# Side-chain requirements of a nanobody modelled against a ribosome-associated heat shock protein

The target is the ribosome-associated heat shock protein of Paracoccus.

Target sequence: MSDNGAALTIRLDRWLHHARLFRTRTLASEAISGGGIRLNSQPCRKPAQTVRPGDLVTVAAHGKVRTLRVLDLGERRGPAVQAAGLYEEIDP

Starting nanobody, numbered sequentially like the target: QLQLVESGGGLVQAGGSMRLSCAASRNSILDAVGWHRQAPGKQRELVAKIYRDHTSYADSVKGRFTISRDNTKNTVYLQMNSLKVEDTAVYYCAAPDYSSYQDYWGQGTQVTVSS

In silico complex, binder last:
């Protein structure tokens, strides 16, 4: 078991892709590196940063800012209904 | 430090059932819990996880295993039905340490399924 391989985490860029917040993992990675993402209210620029259930992810993309609580990590990028189940939207 | 304690393992005949328990060593709420297993010579794998009311399972156990929580006892269970010899493993529960990106892990409980 690696330090970043803890059983209840995945990479932030993978989670954003699983959640269908970005069309590809590469686009998610670029958005993180470019400063469009906060994790638990702190700026996050490392695409390999891990996330786990209960984390708050703030996504600034496409002229909108959304804050999402991670509910599930997802095994893969699934259909939109499954992807919407990976988080709950937090009202500002 | 929080410690997790697994219990309920043992020897069971194929086709049988067994329930594992994961409890915290102190008054800590187990919001997110994962059950993992490691068979001899294999890598540890996540089997089931729960956060609030959201559960998910590895394909190999879907339909046979059920993870649940009893908030009154602060305990998480893994109900294992229709057990197969390939389910033989040491089963571990893990919970996040939200002050870091590390997990708390139990010492494991052996489950042995005989044919």
């Amino acid at each position: 078991m690696s330090d970043n391989g803890a059983a209840l985490t995945i990479r932030l860029d993978r989670w954003l892709h699983h959640a269908r917040l970005f069309r590809t993992r590469t686009l998610a990675s670029e958005a993180i590196s470019g400063g469009g993402i906060r994790l638990n209210s702190q700026p996050c620029r490392k695409p390999a940063q891990t996330v786990r259930p209960g984390d708050l992810v703030t996504v600034a993309a496409h002229g909108k800012v959304r804050t999402l609580r991670v509910l599930d990590l997802g095994e893969r990028r699934g259909p939109a209904v499954q992807a919407a189940g990976l988080y709950e939207e937090i009202d500002p | 430090q929080l410690q997790l304690v697994e219990s309920g393992g043992g020897l069971v005949q194929a086709g049988g059932s067994m329930r594992l328990s994961c409890a915290a060593s102190r008054n800590s709420i187990l919001d997110a819990v994962g059950w993992h297993r490691q068979a001899p010579g294999k890598q540890r794998e996540l089997v089931a996880k729960i956060y609030r009311d959201h559960t998910s399972y590895a394909d190999s156990v879907k339909g046979r295993f059920t993870i649940s929580r009893d908030n009154t006892k602060n305990t998480v269970y893994l109900q294992m039905n229709s057990l197969k010899v390939e389910d033989t493993a040491v089963y571990y529960c893990a919970a996040p340490d939200y002050s870091s990106y590390q997990d708390y892990w139990g010492q494991g409980t052996q489950v042995t399924v005989s044919s």

All structures and outcomes described here are computed predictions, and none has been measured.

## 1. p.Ala32Tyr

The first swap replaces Ala32 in the binder's CDR1, whose contacts are unknown because the starting design cannot be placed reliably on the target. When evaluated, p.Ala32Tyr helps predicted binding. Tyr32 hydrogen-bonds to the backbone of target Leu8 and rests against Leu8, Arg52 and Pro53, probably supplying an anchor that alanine is too short to provide. This variant becomes the parent sequence.

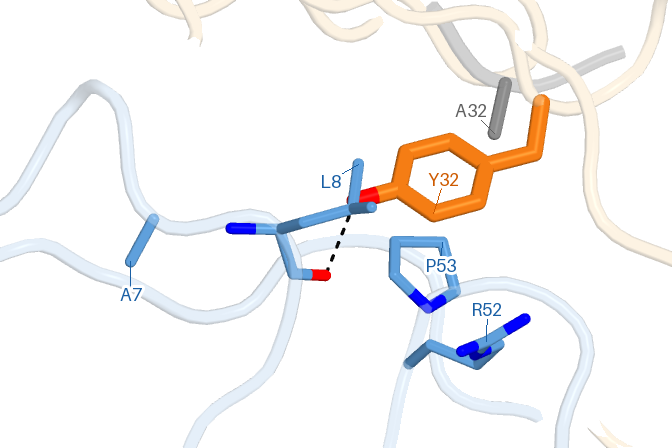
The p.Ala32Tyr swap, with the old side chain gray, the new one orange, and target Ala7, Leu8, Arg52 and Pro53 blue. Dashes in these pictures mark polar contacts in a single prediction; the text follows the consensus of the predictions, so the two can differ.

## 2. p.Ser56Asn/p.Gln102Lys/p.Asp103Pro

Binder Ser56, in CDR2, grazes target Asp72. In CDR3, Gln102 has no lasting partner, while Asp103 forms a salt bridge with target Arg52. If the binder takes on all three swaps, its engagement will likely be greatly enhanced.

Asn56 hydrogen-bonds to target Asp72, Lys102 stays free, and Pro103 brushes target Gly5 and Leu8. Target Arg52 now pairs with binder Asp31, while binder His54 loses its packing against Asp72 and binder Tyr98 its hydrogen bond to the target's Pro53 backbone. The exchange of salt-bridge partners may seat the loops better, although no swap can be credited alone. All three are carried forward.

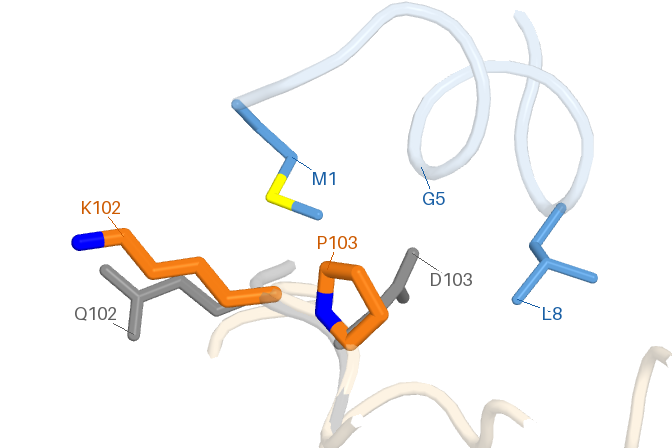
The p.Gln102Lys/p.Asp103Pro swaps near target Met1, Gly5 and Leu8, with the old binder superposed on the new pose.

## 3. p.Pro96Asn

Pro96, in CDR3, lies against target Leu8 and Arg52. The binder carrying p.Pro96Asn underperforms the parent sequence in predicted binding. Asn96 keeps the Arg52 contact and adds a backbone hydrogen bond to it, but leaves Leu8. The new bond apparently cannot replace proline's nonpolar surface or rigidity, so proline stays.

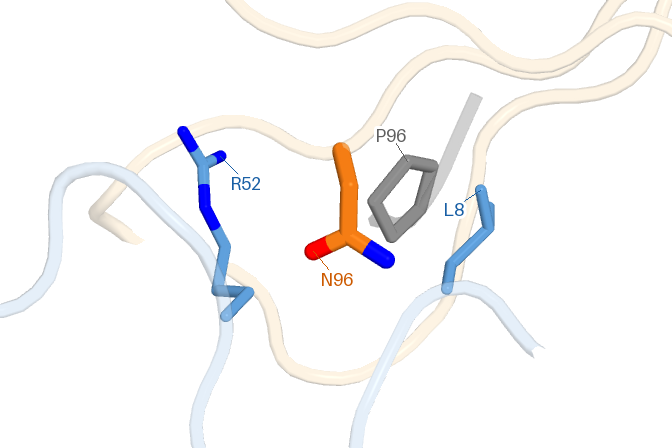
The p.Pro96Asn swap beside target Leu8 and Arg52.

## 4. p.Ala94Leu

Ala94, at the base of CDR3, only just reaches target Leu8. In short, p.Ala94Leu likely means much worse binding. The variant has no dependable modelled placement and is dropped. There may be too little room here for a branched side chain.

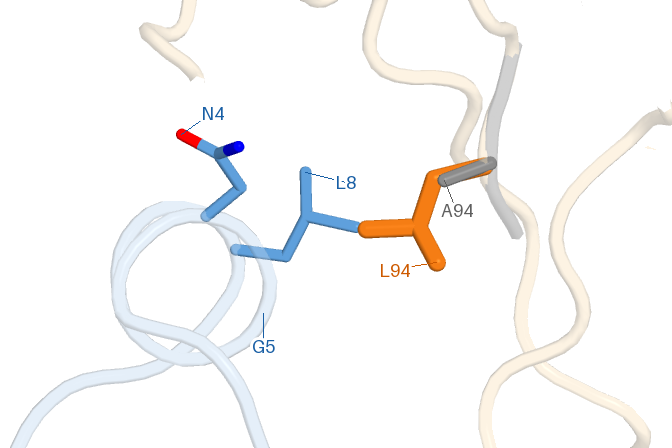
The p.Ala94Leu variant overlaid on the earlier pose, near target Asn4, Gly5 and Leu8.

## 5. p.Leu30Ile

Leu30, in CDR1, makes no persistent contact with the target. On evaluation, p.Leu30Ile neither helps nor hurts predicted binding. Ile30 is equally uninvolved, which probably explains why the altered branching is tolerated. The parent sequence keeps leucine.

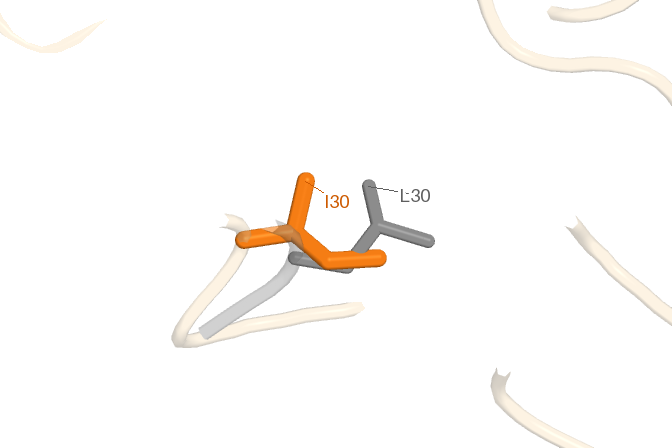
The p.Leu30Ile swap, with no target residue close enough to draw.

## 6. p.Ala58Asn

Ala58, in CDR2, also lacks a stable target partner. With p.Ala58Asn, engagement will likely be preserved. The added amide finds no lasting contact and so presumably contributes little. The swap is not adopted.

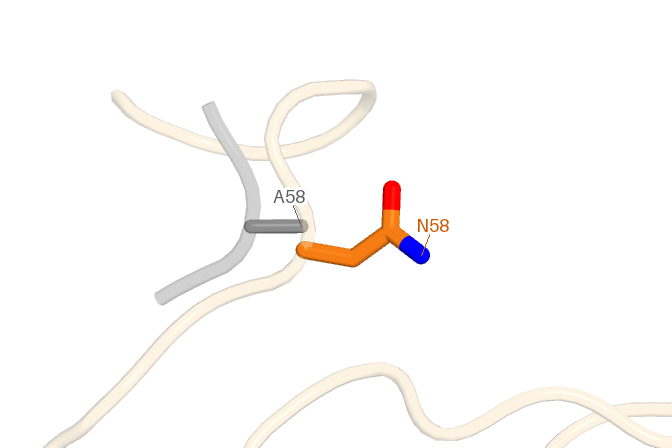
The p.Ala58Asn swap, with no target residue within drawing range.

## 7. p.Tyr101Phe

Tyr101, in CDR3, sits against target Thr9, Thr50, Val51 and Arg52 and hydrogen-bonds to Asp55. The binder carrying p.Tyr101Phe falls far below the parent sequence in predicted binding. No convincing complex emerges, and tyrosine is retained. Because only the hydroxyl is removed, its bond to the target's carboxylate seems central to holding the ring in place.

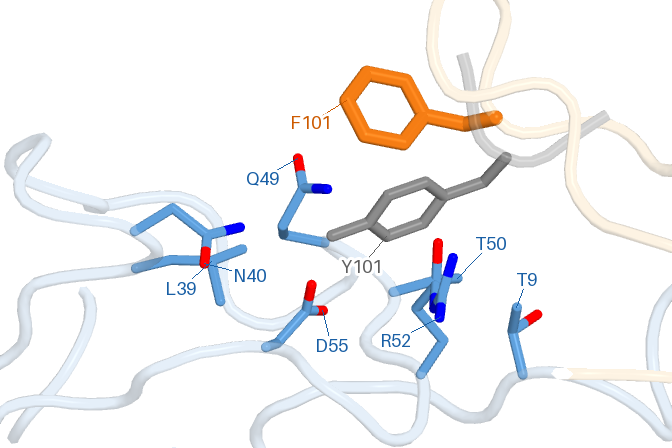
The p.Tyr101Phe variant overlaid on the earlier pose, among target residues including Thr9, Asn40, Arg52 and Asp55.

## 8. p.Asp31Trp

Asp31, in CDR1, forms the salt bridge with target Arg52. The expectation for p.Asp31Trp is much worse binding. The variant cannot be positioned with confidence and is discarded. Lost charge, added bulk or both could be responsible.

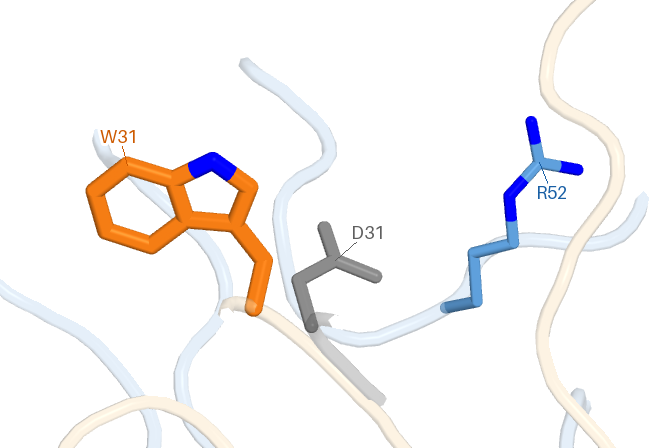
The p.Asp31Trp swap beside target Arg52.

## 9. p.Leu30Ile/p.Lys102Tyr/p.Pro103Asp

Binder Leu30 and Lys102 have no regular target contacts, and Pro103 skims target Gly5 and Leu8. Evaluated together, these swaps severely hurt predicted binding. The placement becomes uncertain, and none is kept. Since p.Leu30Ile is neutral alone, suspicion falls on the CDR3 pair, which removes proline's backbone restraint and makes the loop more negative.

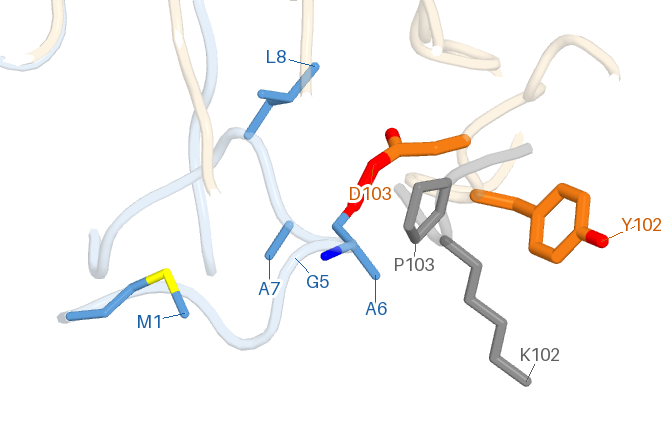
The p.Lys102Tyr/p.Pro103Asp swaps near target Met1 and Gly5 through Leu8.

## 10. p.Asn56His

Binder Asn56 hydrogen-bonds to target Asp72. If histidine takes its place, engagement will likely be preserved. His56 leans on target Glu75 instead, suggesting that the Asp72 bond is dispensable or replaceable. The parent sequence retains asparagine.

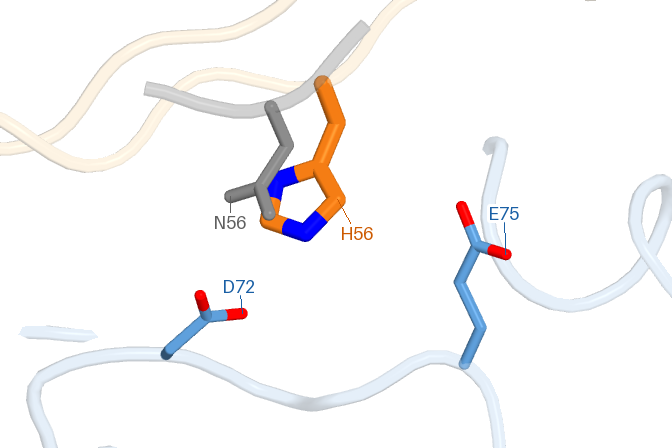
The p.Asn56His swap with target Asp72 and Glu75.

## 11. p.Asp31Asn

This round replaces binder Asp31, the partner of target Arg52, with its neutral amide. The resulting binder greatly underperforms the parent sequence in predicted binding. It settles into no reliable arrangement and is set aside. Asparagine is close to aspartate in size, so lost charge is the simplest explanation for both this result and that of tryptophan.

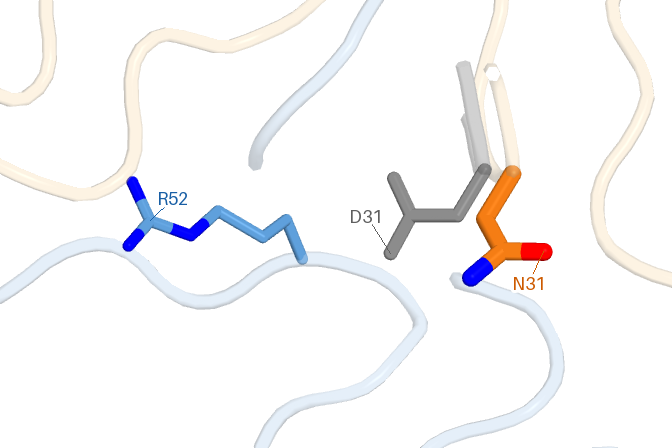
The p.Asp31Asn swap next to target Arg52.

## 12. p.Pro103Leu

Binder Pro103 makes only glancing contact with target Gly5 and Leu8. In brief, p.Pro103Leu likely gives far worse binding. The complex is no longer well defined, and proline stays. Such light contacts hardly explain the loss. Proline may instead shape CDR3, which would also fit rounds 2 and 9.

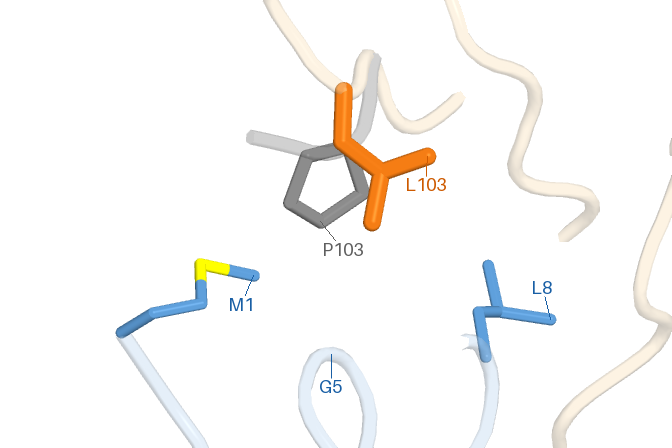
The p.Pro103Leu variant overlaid on the earlier pose, near target Met1, Gly5 and Leu8.

## 13. p.Tyr98Ala

Tyr98, in CDR3, has only marginal contact with target Arg52. When evaluated, p.Tyr98Ala helps predicted binding. Ala98 has no consistent partner, but binder Tyr101 gains packing against target Asp55, while framework Leu46 loses its packing against target Ala7. Removing an underused ring may let CDR3 settle more closely. This variant becomes the parent sequence.

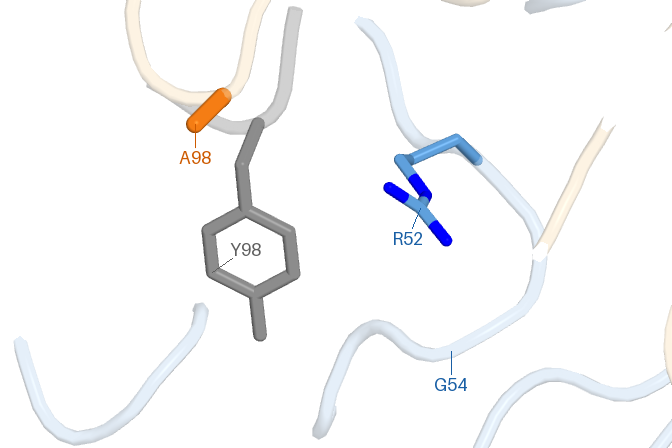
The p.Tyr98Ala swap near target Arg52 and Gly54.

## 14. p.Tyr32Phe

Binder Tyr32 hydrogen-bonds to the target's Leu8 backbone and contacts Leu8, Arg52 and Pro53. If the binder takes on p.Tyr32Phe, engagement will likely be impaired. Phe32 still meets Leu8 and Pro53 but loses the hydrogen bond and the Arg52 contact, although binder Leu46 regains target Ala7. The hydroxyl probably both tethers and orients the ring, and tyrosine is kept.

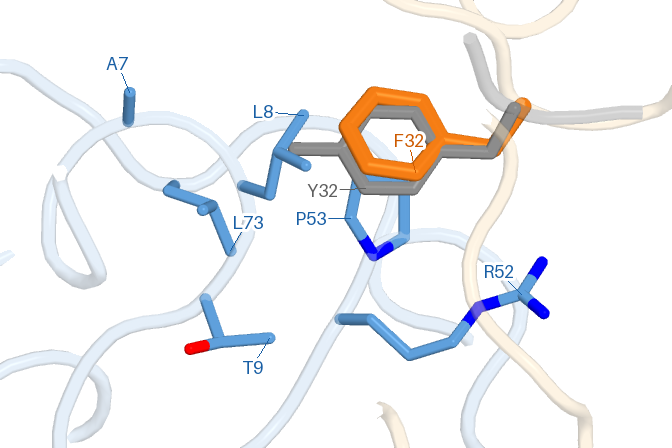
The p.Tyr32Phe swap among target residues including Leu8, Arg52 and Pro53.

## 15. p.Tyr32Val/p.Pro96Leu/p.Tyr101Phe

Binder Tyr32 spans target Leu8, Arg52 and Pro53, and Pro96 now lightly touches the first two. Binder Tyr101 lies against target Thr9, Thr50, Val51, Arg52 and Asp55, hydrogen-bonding to Asn40 and Asp55. The triple variant falls far short of the parent sequence in predicted binding. It yields no trustworthy placement and is dropped. Round 7 suggests that p.Tyr101Phe could suffice, but the contributions cannot be separated here.

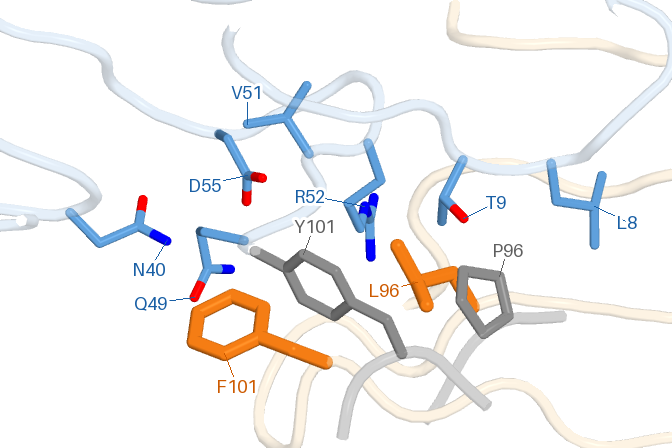
The p.Pro96Leu/p.Tyr101Phe swaps overlaid on the earlier pose, with target residues including Leu8, Asn40, Arg52 and Asp55.

## 16. p.Tyr32Trp/p.Tyr51Phe/p.Asn56Ser

Binder Tyr32 has the contacts just described. In CDR2, Tyr51 covers target Pro53, Gly54 and Leu71, and Asn56 now only grazes target Asp72. The likely result of these swaps is much worse binding. New contacts cannot be assigned reliably, and the parent sequence stands. Tryptophan may crowd the Leu8 site, or the lost tyrosine hydroxyls may matter, but no cause is isolated.

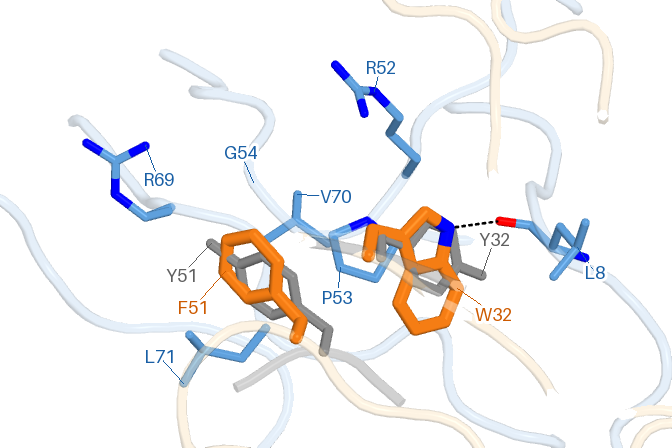
The p.Tyr32Trp/p.Tyr51Phe swaps with target residues including Leu8, Pro53, Gly54 and Leu71.

## 17. p.Gly34Asn

Gly34, in CDR1, is in faint contact with target Leu8. On evaluation, p.Gly34Asn hurts predicted binding. Binder Asn34, Ala94 and Pro96 now press against Leu8, whereas binder His36 and Lys49 lose it. Lys49 also trades its hydrogen bond to the target's Ala7 backbone for a salt bridge with Asp72. The added side chain seems to push Leu8 from its seat, so glycine is retained.

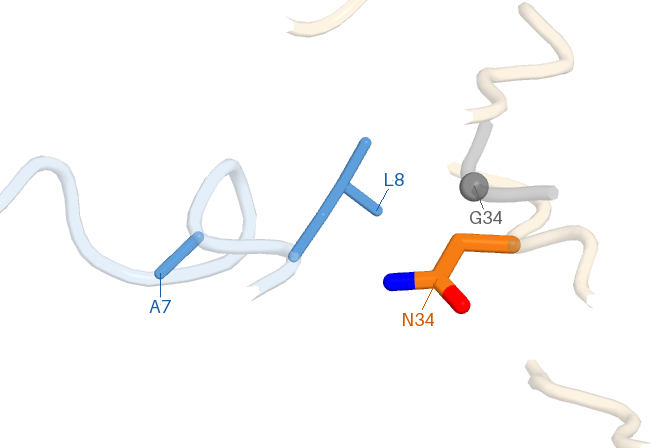
The p.Gly34Asn swap beside target Ala7 and Leu8.

## 18. p.Tyr51Asn

Binder Tyr51 lies across target Pro53, Gly54 and Leu71. With p.Tyr51Asn, engagement will likely be severely impaired. The variant has no well-supported position on the target and is not kept. A small polar amide probably cannot cover this largely nonpolar patch as a ring does.

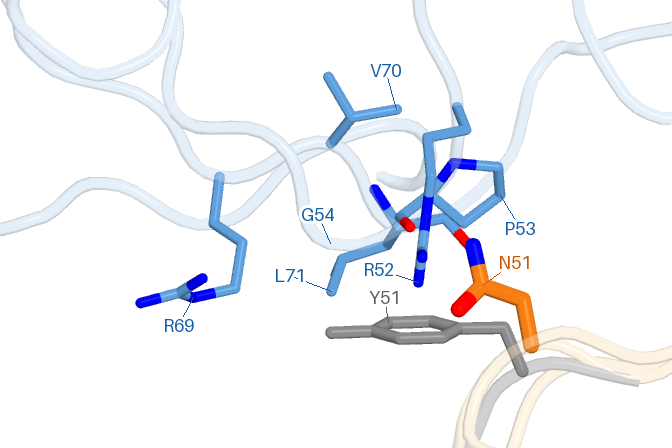
The p.Tyr51Asn variant overlaid on the earlier pose, with target residues including Pro53, Gly54 and Leu71.

## The best design and what the predictions favor

The best design arises in round 13 and carries p.Ala32Tyr/p.Ser56Asn/p.Tyr98Ala/p.Gln102Lys/p.Asp103Pro. Its predicted binding is far better than that of the start, although its modelled interface is only moderately certain.

Final sequence: QLQLVESGGGLVQAGGSMRLSCAASRNSILDYVGWHRQAPGKQRELVAKIYRDHTNYADSVKGRFTISRDNTKNTVYLQMNSLKVEDTAVYYCAAPDASSYKPYWGQGTQVTVSS

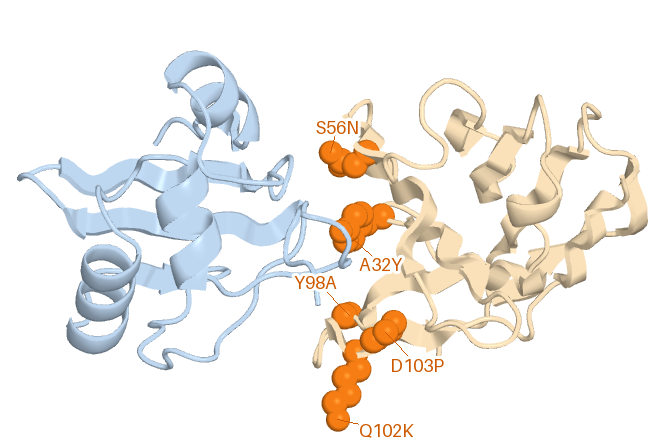
The final complex, with the target pale blue, the binder pale orange and side chains that differ from the start as orange spheres.

The predictions favor a binder that surrounds target Leu8 and engages the stretch from Thr50 to Asp55. On the binder, this calls for a negative charge at position 31 facing target Arg52, and for tyrosines at 32 and 101, whose hydroxyls reach the target's Leu8 backbone and Asp55, respectively. Binder Tyr51 is favored over the target's Pro53 and Leu71 patch, although its hydroxyl is never tested alone. Supporting contacts, untested by swaps, include binder His36 and Lys49 against target Leu8 and a salt bridge from binder Arg52 to target Glu88.

Around these anchors, the predictions favor small binder residues at 34, 94 and 98 and prolines at 96 and 103, while positions 30, 56 and 58 tolerate the single swaps tried. They disfavor neutralizing Asp31, removing the hydroxyl of Tyr32 or Tyr101, shrinking Tyr51, replacing either proline, and adding bulk at 34 or 94 beside target Leu8.